The target is a GatB/YqeY domain-containing protein from Bacteroidota, possibly a single domain of it.

Target sequence: MSLKDMIYEDFFAAFKAQETDKKNFLSVIKGEIMNDIGRGTDPNDENVMKILKSVEKGLKETGTDQAKKELEYMASYMPELMSEEEVTKIVEGLIAEGKSDIGSIMKEFNSTYRGKADNGMVSNIVRSKLG

Starting nanobody, numbered sequentially along the chain: QVQLQESGGGLVQAGGSLRLSCAASGRTFGVNVMAWFRQTPGKEREFVAAIDLDLGTTLYADSVKGRLTISRGNAKNTVSLQMNVLKPDDTAVYYCAAHVSTRLGNYDYWGQGTQVTVSS

Predicted starting complex, target first:
Amino acid sequence: MSLKDMIYEDFFAAFKAQETDKKNFLSVIKGEIMNDIGRGTDPNDENVMKILKSVEKGLKETGTDQAKKELEYMASYMPELMSEEEVTKIVEGLIAEGKSDIGSIMKEFNSTYRGKADNGMVSNIVRSKLG
Amino acid sequence: QVQLQESGGGLVQAGGSLRLSCAASGRTFGVNVMAWFRQTPGKEREFVAAIDLDLGTTLYADSVKGRLTISRGNAKNTVSLQMNVLKPDDTAVYYCAAHVSTRLGNYDYWGQGTQVTVSS
């Protein structure tokens, strides 16, 4: 089942259940997907994830209680991010391989794990281990 | 500022059929989902069916699956509810609802309702 289909199903379920706050949030996501379709953009999982990441970024910058609630509504669509422990083990491995500057470590990390970890967290771990 | 007008209600014998219609008028930009709910006196309004006007995707309450069919009507921002094999338990006021999503906000609008009465 595609990400678009999951989002549409959840919108309709919230509509049926009269969960107005969740329904309205998912309606925003649904609207952005429809804007892509209207522009000729295929609503595949890659393109829908771009929408979700843009919405997530805005909610995190807003930081209100409502934005936090909306982040919860979308959490199941977002990839599981790597934990601090998982990132630390990988970074330690890269340093053991001889990488010694943040640029080379971030480049190598992202060659394999782009989008699977919070980049701010990764860079902080790298700086901590190099220093 | 969306007005919804239901039609097609009435009295029908059990096992019979009715077709309800709903048309949205006024400032209909952004109307993207339409739905049917129903209510009997003393009970909460219950969901019947919904349709996405752009994609045609539908959702039904379990109690009506296979007997009731929501579809887009001939005119823009219209829907119909084909009701087959009607039972006395289907007796209710049927309300049309429209969900509007725009950059300015999300709104739900409701019609006045149409009575469906199914006699045994």
């Amino acid at each position: 089942m595609s990400l678009k289909d999951m989002i549409y199903e959840d919108f309709f379920a919230a509509f049926k259940a009269q969960e107005t706050d969740k329904k309205n949030f998912l309606s925003v996501i649904k609207g952005e997907i429809m804007n892509d379709i209207g522009r000729g953009t295929d609503p595949n999982d890659e393109n829908v994830m771009k929408i979700l990441k843009s919405v997530e970024k805005g909610l995190k910058e807003t930081g209100t209680d409502q934005a936090k609630k909306e982040l919860e509504y979308m959490a199941s669509y977002m990839p599981e991010l790597m934990s601090e422990e998982e990132v630390t083990k990988i970074v330690e491995g890269l340093i053991a391989e001889g990488k010694s500057d943040i640029g080379s470590i971030m480049k190598e990390f992202n060659s394999t794990y782009r989008g699977k970890a919070d980049n701010g967290m990764v860079s902080n771990i790298v700086r901590s281990k190099l220093g | 500022q969306v007005q919804l007008q239901e039609s097609g209600g009435g009295l029908v014998q059990a096992g019979g059929s009715l077709r309800l219609s709903c048309a949205a008028s006024g400032r209909t930009f952004g109307v993207n989902v339409m739905a049917w709910f129903r209510q009997t006196p003393g009970k909460e309004r219950e969901f019947v069916a919904a349709i996405d006007l752009d994609l045609g995707t539908t959702l039904y309450a379990d109690s009506v699956k296979g007997r009731l069919t929501i579809s887009r009507g001939n005119a823009k921002n219209t829907v119909s509810l084909q009701m087959n094999v009607l039972k006395p338990d289907d007796t209710a006021v049927y309300y049309c609802a429209a969900h509007v999503s725009t950059r300015l906000g999300n709104y739900d609008y409701w019609g006045q309702g149409t009575q469906v009465t199914v006699s045994s």

All structures and binding outcomes here are computed predictions, not measurements.

The first design combines L55V in CDR2 with H99Y in CDR3, and its predicted affinity is lower. In the parent sequence, L55 lies against target Y8, while H99 sits among target F11, F15, K23 and S27 and hydrogen-bonds to the last two. Valine shortens the first side chain, and tyrosine may be too large for the second site. The complex cannot be modelled reliably, so neither explanation can be checked.

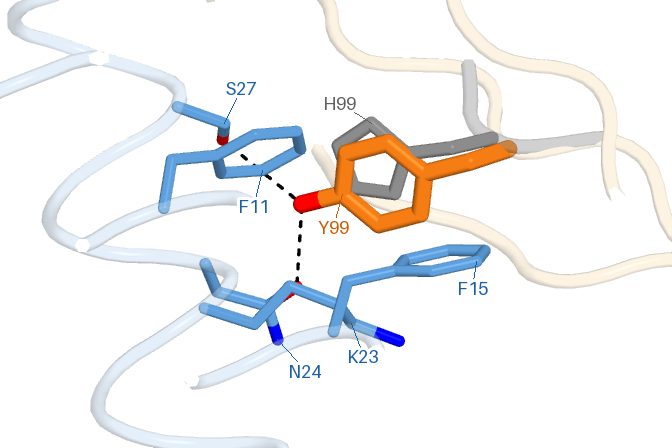
H99Y beside target F11, F15, K23, N24 and S27, with the old side chain gray, the new one orange and target residues blue. In every panel, a dashed line is a polar contact in that particular model; a bond that most other predictions lack is treated as absent in the text.

Pairing D54Y in CDR2 with H99F is predicted to destabilize the complex. Binder D54 originally touches target M34, and the new contacts are uncertain. Phenylalanine keeps a ring at position 99 but lacks the nitrogens that let histidine bond to target K23 and S27, a plausible cost.

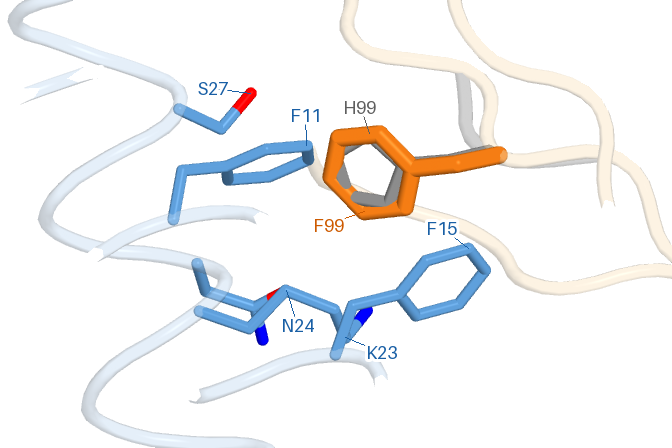
H99F with target F11, F15, K23, N24 and S27.

A design with H99F and N106T, both in CDR3, is expected to be a much weaker binder. N106 normally rests on target N24 and hydrogen-bonds to its backbone and to S27. No dependable binding geometry emerges, but altering both residues may dismantle much of this polar network.

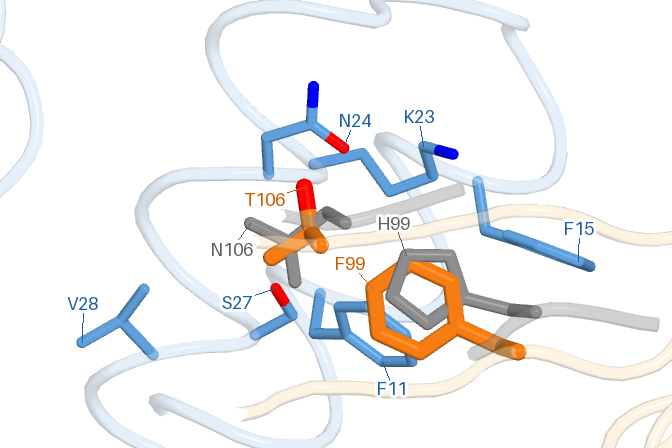
H99F and N106T near target F11, F15, K23, N24, S27 and V28.

L59F in CDR2 and R103K in CDR3 together are predicted to stabilize the complex greatly. F59 keeps leucine's contacts with target F12 and K16 and also reaches A13, while binder D52 shifts from target F12 to Y8. Neither residue at position 103 touches the target consistently. A broader ring against a hydrophobic helix face is the likelier explanation, although this pair does not separate the changes. Both enter the parent sequence.

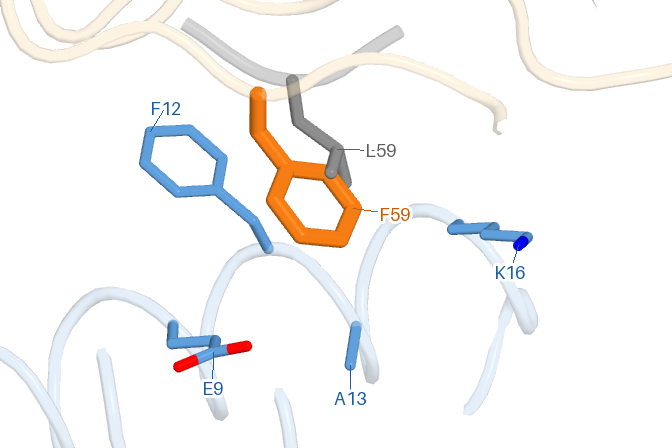
L59F against target E9, F12, A13 and K16.

With S101Q in CDR3, predicted affinity is higher. Serine hydrogen-bonds to target S27, whereas glutamine lies against that residue without the bond. The longer side chain may cover the helix surface better, with binder H99 and N106 still providing polar partners for S27. Q101 is carried forward.

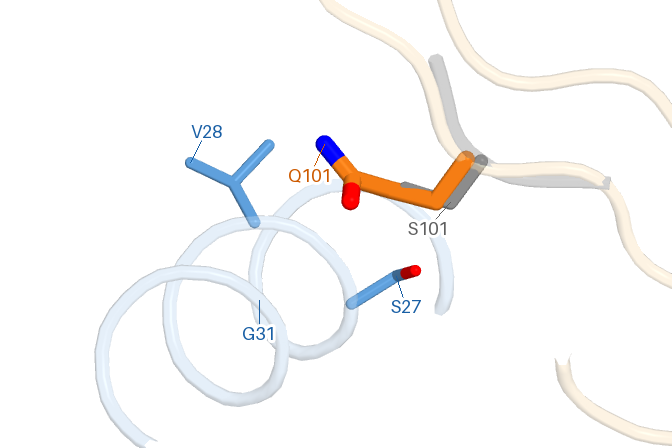
S101Q near target S27, V28 and G31.

The combination of A35I in CDR1 and D108E in CDR3 is predicted to be highly damaging. I35 still meets target F15, and E108 keeps the salt bridge to target K23 while also touching F15. However, binder V33 loses F15, framework F37 loses target Q18, and H99 brushes F15 and K23 but no longer hydrogen-bonds to K23. The enlarged side chains may crowd F15 and displace their neighbors.

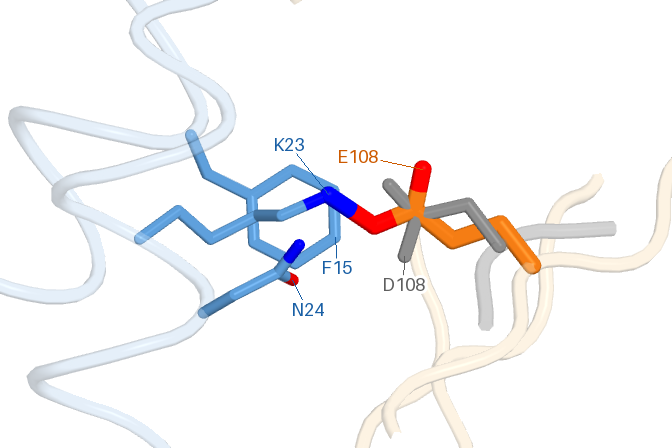
D108E with target F15, K23 and N24.

L53W in CDR2 gives a design expected to be a weaker binder. Neither leucine nor tryptophan makes a lasting contact with the target, and the only difference is that binder D52 regains target F12. The contacts do not explain this result.

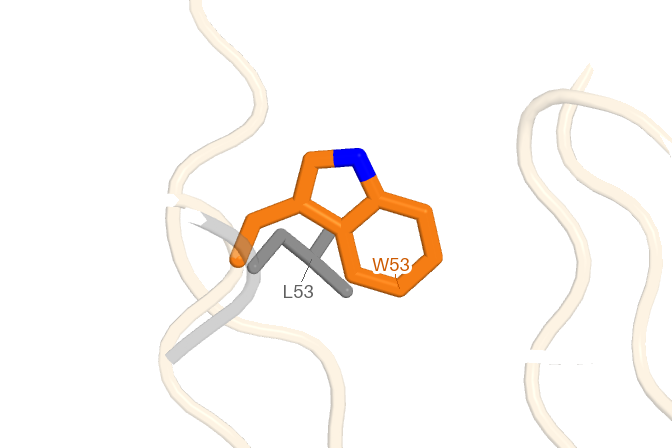
L53W, with no target residue near enough to be drawn.

Predicted affinity is much lower for N32F in CDR1 together with D108G. N32 only grazes target S27 in the parent sequence, whereas D108 forms a salt bridge with target K23. Glycine cannot make that bridge, and phenylalanine adds bulk beside a polar patch. Either could matter, and the modelled complex is too uncertain to distinguish them.

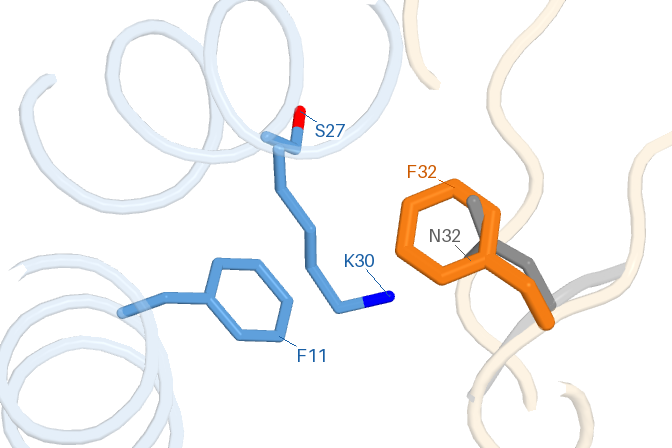
N32F near target F11, S27 and K30.

D54W with Q101T is predicted to destabilize the complex severely. W54 touches target M34, as aspartate does, and gains no new partner despite its size. T101 trades glutamine's close fit against target S27 for a hydrogen bond. This resembles the earlier serine and fits a preference for a longer side chain, though tryptophan's bulk or the lost charge at position 54 could also be responsible.

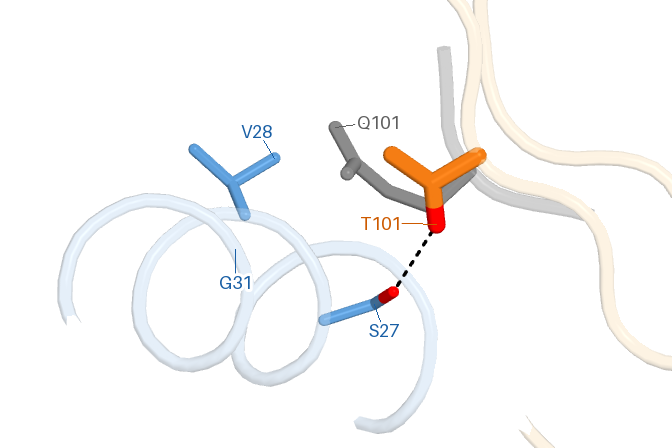
Q101T beside target S27, V28 and G31.

The adjacent CDR1 changes N32Y and V33I yield a design expected to bind far more weakly. In the parent sequence, V33 fits against target F11 and F15, and N32 makes only a glancing contact with S27. The new positions cannot be assigned with confidence, but this stretch may have little room for larger residues.

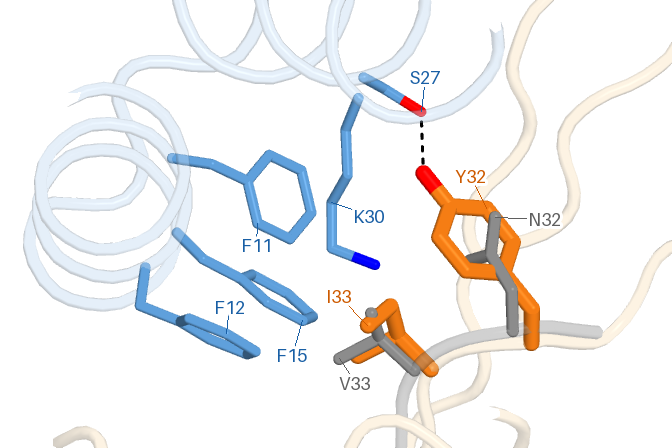
V33I and N32Y with target F11, F12, F15, S27 and K30.

A35V combined with D54I is predicted to be damaging. The new residues keep their respective target partners, F15 and M34. As in the design containing I35, binder V33 loses F15 and H99 gains it. This recurrence suggests that a branched residue at position 35 disturbs the fit around F15, although D54I may contribute.

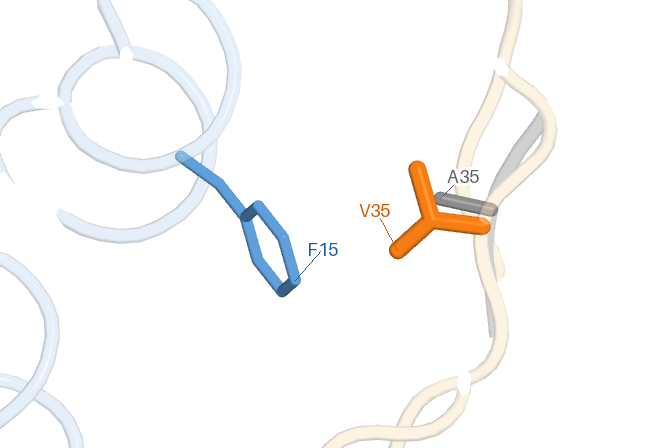
A35V next to target F15.

Reverting position 59 with F59L makes predicted affinity much lower. Leucine retains target F12 and K16 but no longer reaches A13, and binder D52 again touches F12. Because this change is made alone, it shows that phenylalanine matters here and supports it as the main source of the earlier gain with R103K.

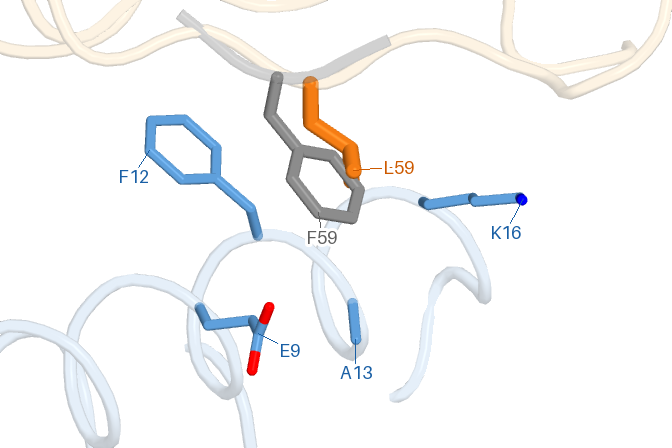
F59L against target E9, F12, A13 and K16.

Two CDR2 changes, A50S and L55F, are together predicted to destabilize the complex strongly. S50 stays against target F12, placing a hydroxyl beside a nonpolar ring. F55 adds target I37 to leucine's Y8 and M34, and binder D52 picks up F12, but F59 loses A13. The added contacts may come at the expense of how the loop sits on the target.

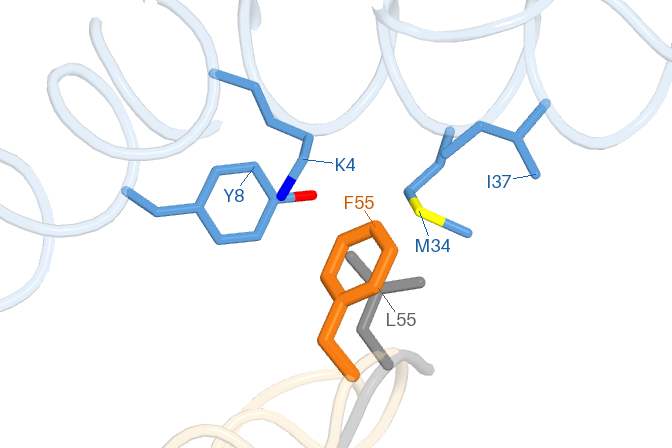
L55F among target K4, Y8, M34 and I37.

A50G with V100K in CDR3 is predicted to be advantageous. Glycine has only marginal contact with target F12, where alanine rests against it, and position 100 has no stable target partner before or after. Binder T57 gains target Y8, while F37 loses Q18, F59 loses K16, and N106 loses its bond to the N24 backbone. Removing the methyl group may let CDR2 settle differently, but the contacts do not clearly explain the gain or assign it to either change. Both join the parent sequence.

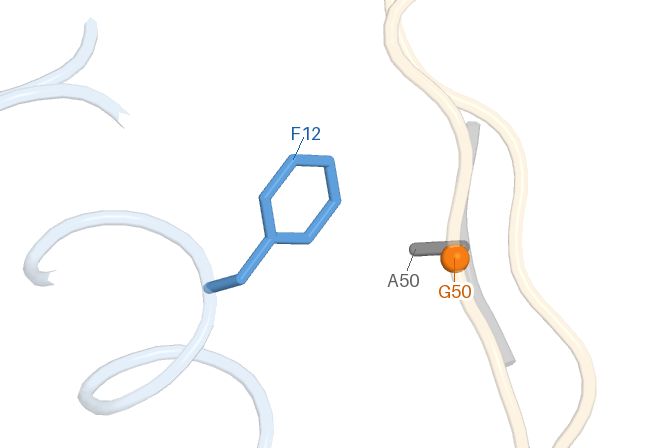
A50G beside target F12.

For N106D, predicted affinity is lower. Aspartate keeps the contact with target N24 and the hydrogen bond to S27. Binder H99 and Q101 no longer lie snugly against S27, although Q101 gains a bond to its backbone and F59 regains target K16. Replacing a neutral amide with a charge that can only accept hydrogen bonds may unsettle this cluster, and N106 is retained.

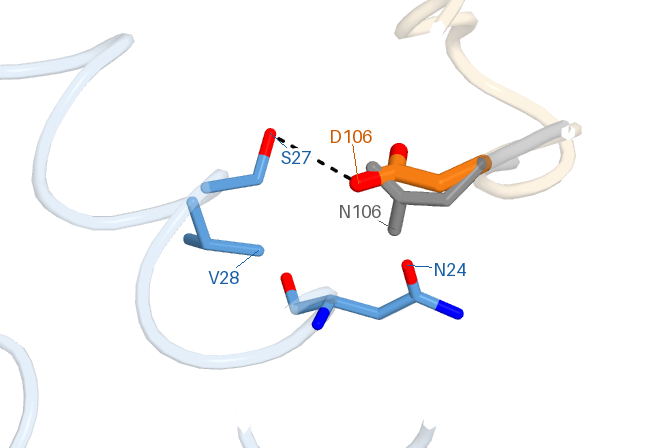
N106D with target N24, S27 and V28.

The best design carries A50G, L59F, V100K, S101Q and R103K. Its interface is modelled with confidence, and it is expected to be a much stronger binder than the starting nanobody.

Final sequence: QVQLQESGGGLVQAGGSLRLSCAASGRTFGVNVMAWFRQTPGKEREFVAGIDLDLGTTFYADSVKGRLTISRGNAKNTVSLQMNVLKPDDTAVYYCAAHKQTKLGNYDYWGQGTQVTVSS

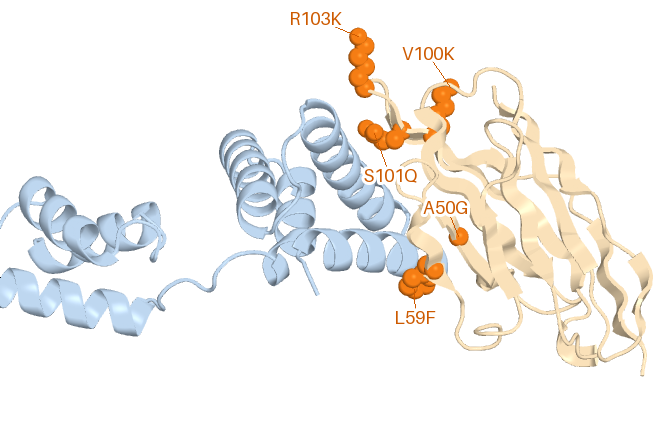
The whole final complex, with the target pale blue, the binder pale orange and side chains that differ from the start as orange spheres.

The predictions favor a binder that covers the target's aromatic helix face of Y8, F11, F12 and F15 with closely fitted side chains. The clearest preference is for phenylalanine at binder position 59, spanning target E9, F12 and A13. Small nonpolar V33 and A35 accommodate target F15, alongside framework F37, and glycine at position 50 leaves room for F12. Binder L55 meets target Y8, M34 and I37, while framework F47 lies against K16.

On the neighboring polar surface, the favored design has H99 hydrogen-bonding to target K23 and S27, a long glutamine at position 101 against S27, and a neutral asparagine at position 106 beside N24 and S27. Binder D52 and D108 form salt bridges with target K30 and K23, respectively.

The predictions disfavor leucine at binder position 59, aspartate at 106 and tryptophan at 53. Designs with added bulk at 32, 33 or 35, hydrophobic replacements for D54, or substitutions at L55, H99 or D108 also fare worse, though those changes appear only in pairs and their individual costs remain uncertain.